# Designing a minibinder for an alkaline-shock protein

The target is an alkaline-shock protein from unclassified Candidatus Sumerlaeota, possibly a single domain of it.

Target sequence: MLGEIKIENEVVAKIASLTAVEVDGIVGLVGKFSIGEMLGRKDVDKGVVVAIDGSSVTINVEVNVEYGINIYDACHRLQRQVKDSVEEMTGLVVDRVNVNVRDILVPPRESKERGHAKTA

Starting binder: SDEYESIEVILPRFDEDGTLTSEVNAVQDGVPFNIYISFDPALGYLSEEELYNMLMDNLKELIEEAEELAAQ

In silico complex, binder last:
């Protein structure tokens, strides 16, 4: 079954990155974990590294977080949301999502509204 | 169970190069999670003391739960 079995690391990484930036308190992904840079390729799934070994999927995500939130709570929500999204969209089983926090971004004076969403 | 099955908190500490690190490894509701934090206070917006105190405050509930479990 070609389409149902063909799962690429890039597809999993894309789903993970898109899901991660939607998590409240997560400002963005950090390029230090770019799989393309580690393998000499650029602009490939910045801040996400995926390992698929048989039925075992491990996802590593590097993020910046918003000042004023509980970092550990936000990362836990990130882990759950990424796991759920990847499993729903690909049918793979995600064993774990590891989160590496690199920086805390201090928003402007009206940070309460801006700190919840950094997509604009 | 629906509670922490295991929890390991590595308290915030400064590495040899001045980097502030912290780590949490836990299993809750059968779901493992690992969180690693690595801040360079020399390049950040907050002082070393502010970053340390913020991380300790964020960890307060996890530390208290770990202490309560150990006290049983």
């Amino acid at each position: 079954m070609l389409g149902e079995i063909k799962i690429e690391n890039e597809v999993v990484a894309k789903i993970a990155s898109l899901t991660a930036v939607e998590v409240d308190g997560i400002v963005g992904l950090v390029g230090k974990f770019s799989i393309g840079e580690m393998l000499g390729r650029k602009d490939v799934d910045k801040g996400v590294v995926v390992a698929i070994d048989g039925s075992s999927v491990t996802i590593n995500v590097e993020v910046n977080v918003e000042y004023g939130i509980n970092i550990y709570d936000a990362c836990h929500r990130l882990q759950r949301q990424v796991k759920d999204s990847v499993e729903e969209m690909t049918g793979l089983v995600v064993d774990r999502v590891n989160v590496n926090v690199r920086d805390i971004l201090v928003p402007p004076r009206e940070s309460k509204e801006r700190g919840h969403a950094k997509t604009a | 169970s629906d509670e922490y099955e295991s929890i390991e908190v590595i308290l915030p500490r400064f590495d040899e190069d001045g980097t502030l690190t912290s780590e949490v490894n836990a299993v809750q509701d059968g779901v493992p999670f690992n969180i690693y934090i690595s801040f360079d206070p020399a390049l950040g917006y907050l002082s070393e003391e502010e970053l340390y105190n913020m991380l300790m405050d964020n960890l307060k509930e996890l530390i208290e739960e770990a202490e309560e479990l150990a006290a049983q």

Every complex described here is a computed model, and every binding outcome is a prediction rather than a measurement.

## The binder's pairing strand and its neighbors

Step 1. On the binder strand that pairs with the target's sheet, Phe33 rests against target His76 and Gln79, and Ile35 against target Tyr72 and Cys75. What do F33H and I35F do together?

Prediction: The variant is far less likely to bind, by the model, so the starting design remains the parent sequence, the best so far. No reliable bound arrangement emerges. Phenylalanine may crowd the target helix, but histidine's polarity could also contribute.

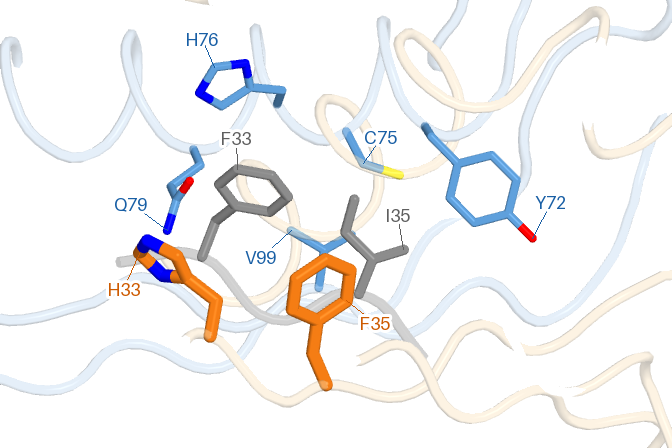
I35F and F33H are overlaid on the parent's pose near target Tyr72, Cys75, His76 and Gln79, with old side chains gray, new ones orange and target residues blue. Only one of the repeated predictions is pictured each time, with dashes for its possible hydrogen bonds; the text counts only contacts that most of the models share.

Step 2. Binder Ile37, on the same strand, touches target Tyr72 and Val101, while loop residue Tyr45 touches target Val106. How does I37Q with Y45M fare?

Prediction: Predicted affinity falls, and neither mutation is kept. Methionine still reaches Val106, but glutamine retains only Val101. A polar amide probably suits this hydrophobic spot poorly, although the two effects are not separated.

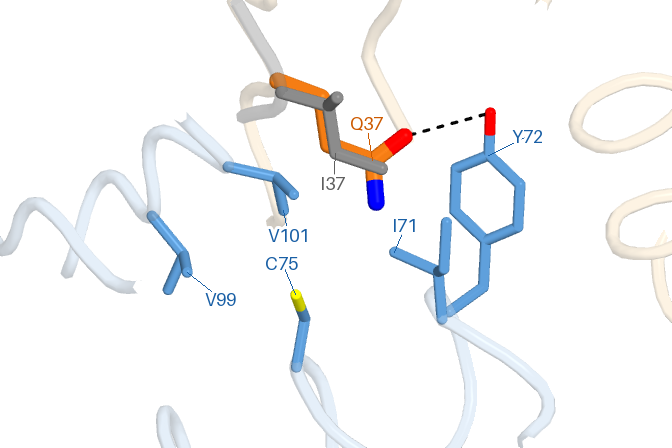
I37Q is shown with target Ile71, Tyr72 and Val101.

Step 3. Binder Phe33 lies against target His76 and Gln79, and Leu59, in the binder's helix, against target Tyr72. What follows from F33M and L59Y?

Prediction: The predicted effect is negative, so the parent stays. Methionine touches only Gln79, and tyrosine makes no lasting contact. Binder Ser22, Ile37 and Asn58 lose side-chain contacts with Tyr72, though binder Tyr4 gains a hydrogen bond to it. Disturbed packing around that ring may be the cost.

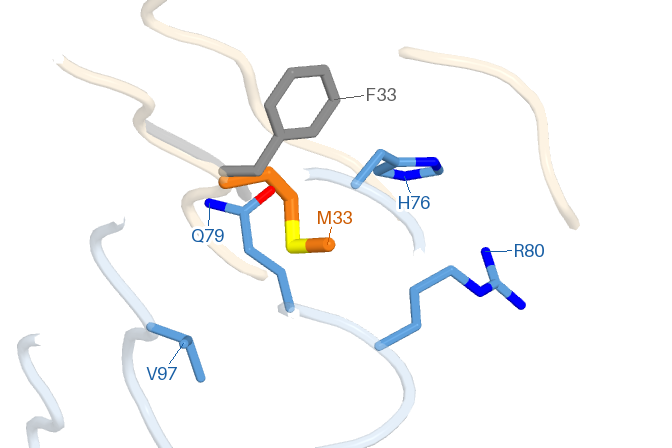
F33M appears beside target His76, Gln79 and Arg80.

Step 4. Binder helix residue Asn58 touches target Asn70 and Tyr72, and hydrogen-bonds to Asn70 and the Ile71 backbone. What if N58L is combined with F33L, facing target His76 and Gln79?

Prediction: Binding is less likely, by the model, and the pair is dropped. Leu33 keeps both contacts, but Leu58 merely rests on Ile71, with the hydrogen bonds gone. Leucine has no polar group to offer the target backbone, which may explain the decline.

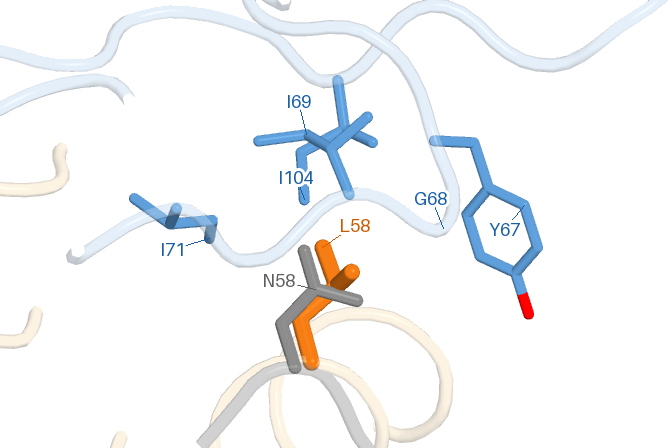
N58L is drawn with target Tyr67, Ile69 and Ile71.

## The sheet edge and flanking contacts

Step 5. Binder Asn34 pairs backbone to backbone with target Val99. Does N34M matter?

Prediction: Predicted affinity is about the same, and the parent stands. Methionine preserves the pairing, touches target Asn98 and adds backbone hydrogen bonds to Gln79 and Asn98. This position seems to work mainly through its main chain.

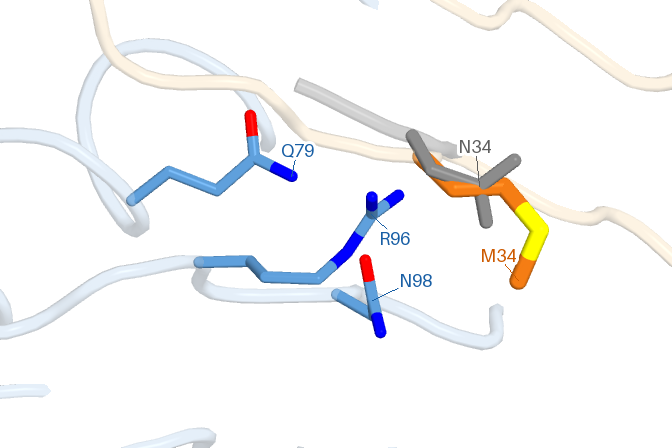
N34M sits near target Gln79, Arg96 and Asn98.

Step 6. The ring of binder Tyr45 leans on target Val106. What does Y45Q alone do?

Prediction: The predicted effect is neutral, so tyrosine stays. Glutamine also reaches Val106, suggesting that this loop needs no aromatic ring. That tolerance makes I37Q the likelier cause of the fall in step 2.

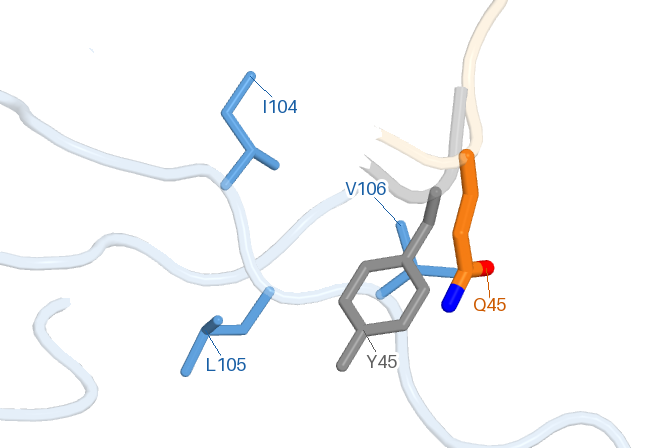
Y45Q is shown by target Ile104, Leu105 and Val106.

Step 7. Ser22, on a neighboring binder strand, hydrogen-bonds to target Tyr72. How does S22N compare?

Prediction: The variant is about as likely to bind, by the model, and is not adopted. Asparagine keeps the bond and adds packing, while binder Asp29 gains a salt bridge to target Arg80. Either small polar residue appears adequate.

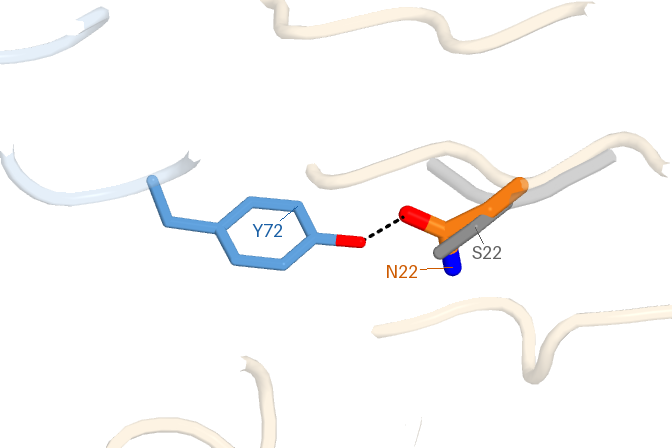
S22N is pictured with target Tyr72.

Step 8. Binder Ile35 sits against target Tyr72 and Cys75. What happens with I35K?

Prediction: Predicted affinity falls sharply, and isoleucine is retained. The model finds no convincing placement for the binder. Burying a charge against this largely nonpolar surface is probably costly, and here one mutation accounts for the whole loss.

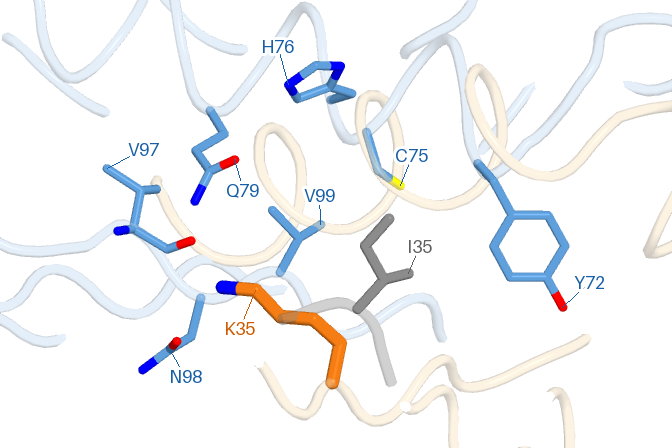
I35K is overlaid on the parent's pose near target Tyr72, Cys75 and Val99.

## The binder's helix and nearby side chains

Step 9. Binder Asn58 hydrogen-bonds to target Asn70 and Ile71, and Phe33 contacts target His76 and Gln79. What do F33L and N58Q bring?

Prediction: Predicted affinity rises, and this variant becomes the parent sequence. Leu33 holds both contacts. Gln58 keeps asparagine's interactions and adds a hydrogen bond to the target's Ile69 backbone, while binder Leu55 now touches Tyr72.

This variant differs from step 4 only at position 58, so the model prefers glutamine to leucine there, probably because its amide can satisfy exposed backbone groups. The gain over the starting design still belongs to the pair.

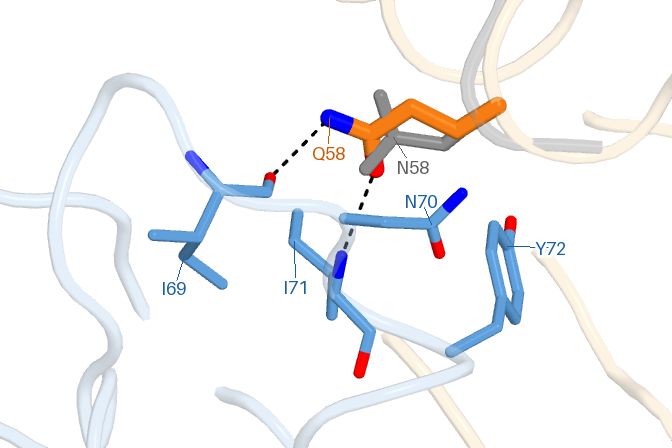
N58Q is shown with target Ile69, Asn70, Ile71 and Tyr72.

Step 10. Binder loop residue Leu46 contacts target Tyr67, and helix residue Leu62 contacts target Tyr72. What is the effect of L46M with L62A?

Prediction: Predicted affinity holds roughly level, and neither is carried forward. Methionine maintains the Tyr67 contact, while alanine only grazes target Asn70, Tyr72 and Asp73. The binder strand gains backbone bonds to target Val97, so either Leu62 contributes little or other changes compensate.

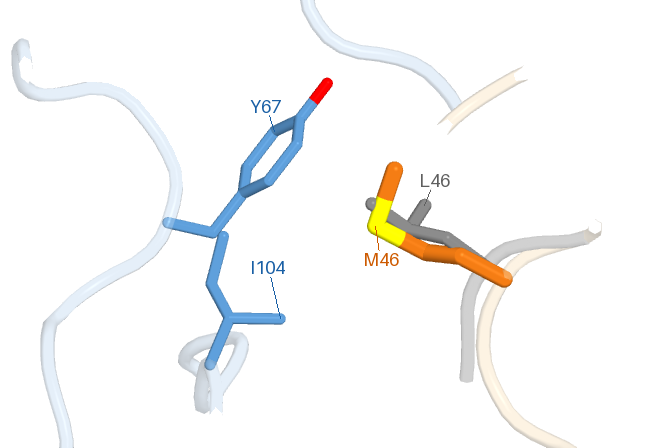
L46M lies near target Tyr67 and Ile104.

Step 11. Binder Leu33 touches target His76 and Gln79, and Gln58 bonds to the target's Ile69 and Ile71 backbone. Where do L33H and Q58N lead?

Prediction: By the model, the binder is less likely to bind, so Leu33 and Gln58 remain. Histidine touches only Gln79, asparagine misses Ile69, and binder Leu55 leaves Tyr72. The shorter amide, the more polar residue at 33, or both could be responsible.

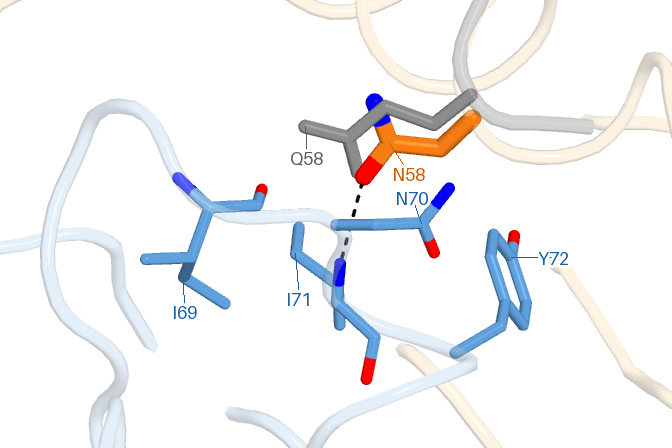
Q58N appears with target Ile69, Asn70, Ile71 and Tyr72.

## The pairing strand and its two ends

Step 12. Asp40, in the binder loop just past the pairing strand, only brushes target Arg102. What does D40G do?

Prediction: The predicted effect is positive, and Gly40 joins the parent sequence. Glycine makes no steady contact itself, but binder Leu43 now rests on target Asp103. Added flexibility may let the loop settle, or removing a negative charge may ease its approach to Asp103.

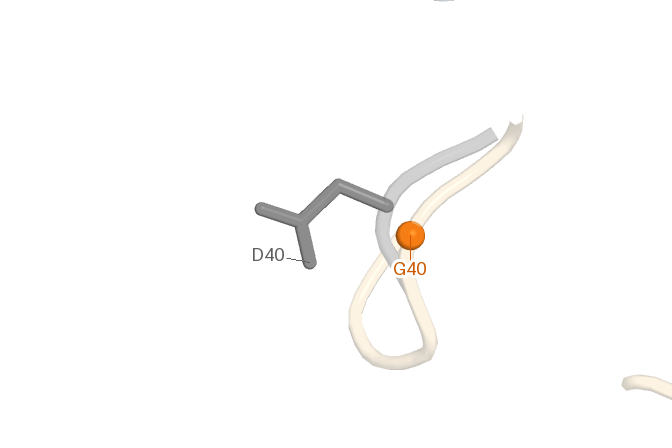
D40G is shown with no target residue close enough to draw.

Step 13. Gln28, on the neighboring binder strand, makes glancing contact with target Arg80. How does Q28I fare?

Prediction: There is a large fall in predicted affinity, and glutamine stays. Isoleucine lies against target His76, while binder Ile35 loses contact with His76 and Ile37 with target Ile71. A branched hydrophobic residue may unsettle this polar edge, but the contacts do not fully explain so large an effect.

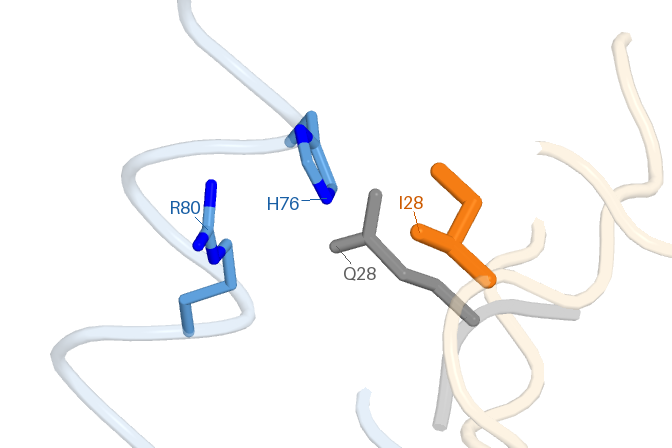
Q28I is drawn beside target His76 and Arg80.

Step 14. Binder Ile35 now touches target Tyr72, Cys75 and His76, and Leu62 touches Tyr72. What comes of I35Y with L62S?

Prediction: The model makes binding much less likely, and both are discarded. Tyr35 adds contacts with target Gln79 and Val99 and hydrogen bonds to Tyr72 and His76, but binder Ser62 and Leu55 lose touch with Tyr72. More contacts need not mean a better fit. Since alanine at 62 was tolerated in step 10, an oversized ring at 35 is the stronger suspect.

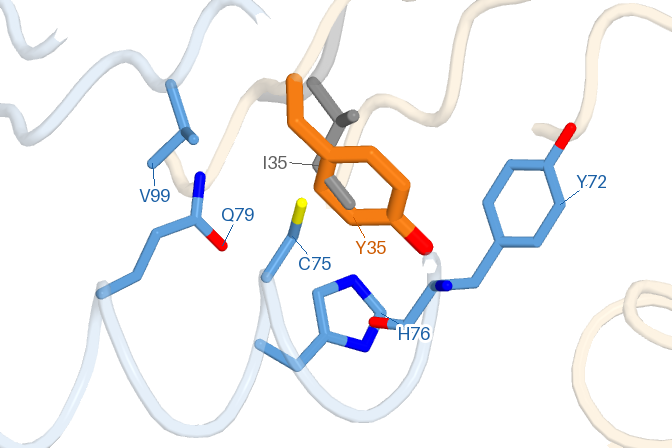
I35Y is shown among target Tyr72, Cys75, His76, Gln79 and Val99.

Step 15. At opposite ends of the pairing strand, binder Pro32 leans on target Arg96 and Ser38 pairs with the backbone of target Val101. What do P32E and S38K change?

Prediction: Predicted affinity rises, giving a new parent sequence with both mutations. Glu32 forms a salt bridge with Arg96 and backbone bonds with target Asp95 and Val97, while Lys38 keeps serine's pairing. Replacing proline supplies a backbone NH, which plausibly helps extend the shared sheet, though neither mutation is tested alone.

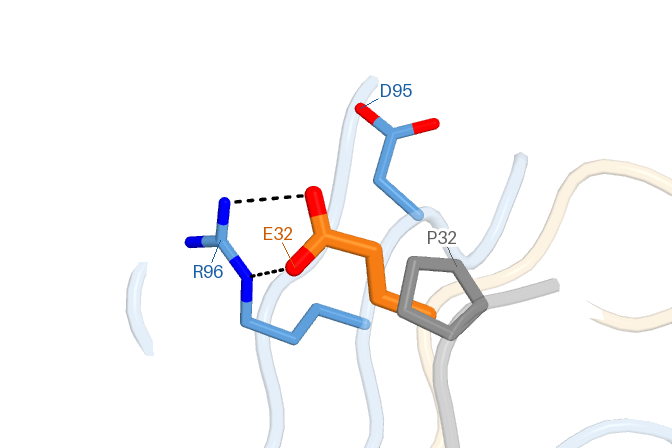
P32E is pictured with target Asp95 and Arg96.

Step 16. Binder Leu33 contacts target Gln79 and Val97, while Tyr36 lies over target Asn98 and Asn100 and pairs with Val99 and Val101. What about L33F with Y36L?

Prediction: The predicted effect is negligible, so the parent is unchanged. Phenylalanine adds contacts with target His76 and Arg80. Leu36 loses Asn98 but preserves the backbone pairing. Both positions may accept either residue, or a gain and a loss may cancel.

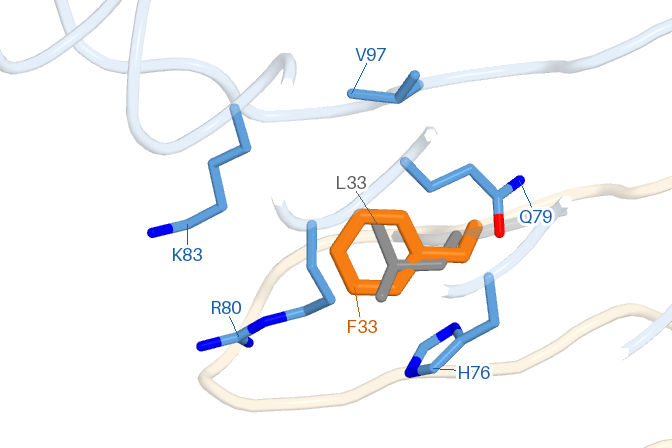
L33F sits by target His76, Gln79, Arg80 and Val97.

## What this target wants from a binder

The best design comes from step 15 and carries P32E, F33L, S38K, D40G and N58Q. Its modeled interface is confident, and it is predicted to be far more likely to bind than the starting design.

Final binder: SDEYESIEVILPRFDEDGTLTSEVNAVQDGVELNIYIKFGPALGYLSEEELYNMLMDQLKELIEEAEELAAQ

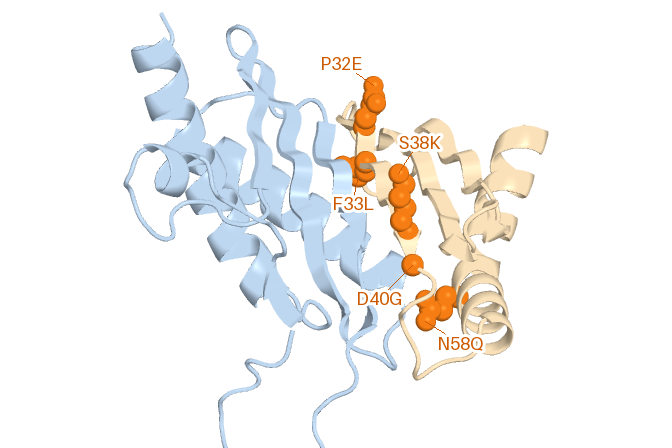
The final complex shows the target in pale blue and the binder in pale orange, with side chains that differ from the start as orange spheres.

The predictions favor a binder strand, residues 32 to 38, that pairs with the target backbone from Asp95 to Val101. Side chains at binder positions 34 and 36 appear flexible in identity. Glutamate at 32, facing target Arg96, is favored over proline, at least alongside Lys38.

Nonpolar packing supports that pairing. The models favor isoleucine at binder positions 35 and 37, against target Ile71, Tyr72, Cys75 and Val101, and leucine or phenylalanine at 33. Binder Val24, Leu55, Leu59 and Leu62 also surround target Tyr72. Binder Phe39 touches target Ile71 and Val101 through Ile104, but is never varied.

Around this core, the predictions favor glutamine at binder position 58 to bond with the target's Ile69 and Ile71 backbone, glutamine at 28 near target His76 and Arg80, and glycine at 40.

They argue most clearly against lysine at binder position 35, isoleucine at 28 and leucine at 58. Aromatic rings at 35, glutamine at 37, tyrosine at 59 and histidine or methionine at 33 also look worth avoiding, though each appears only alongside another mutation.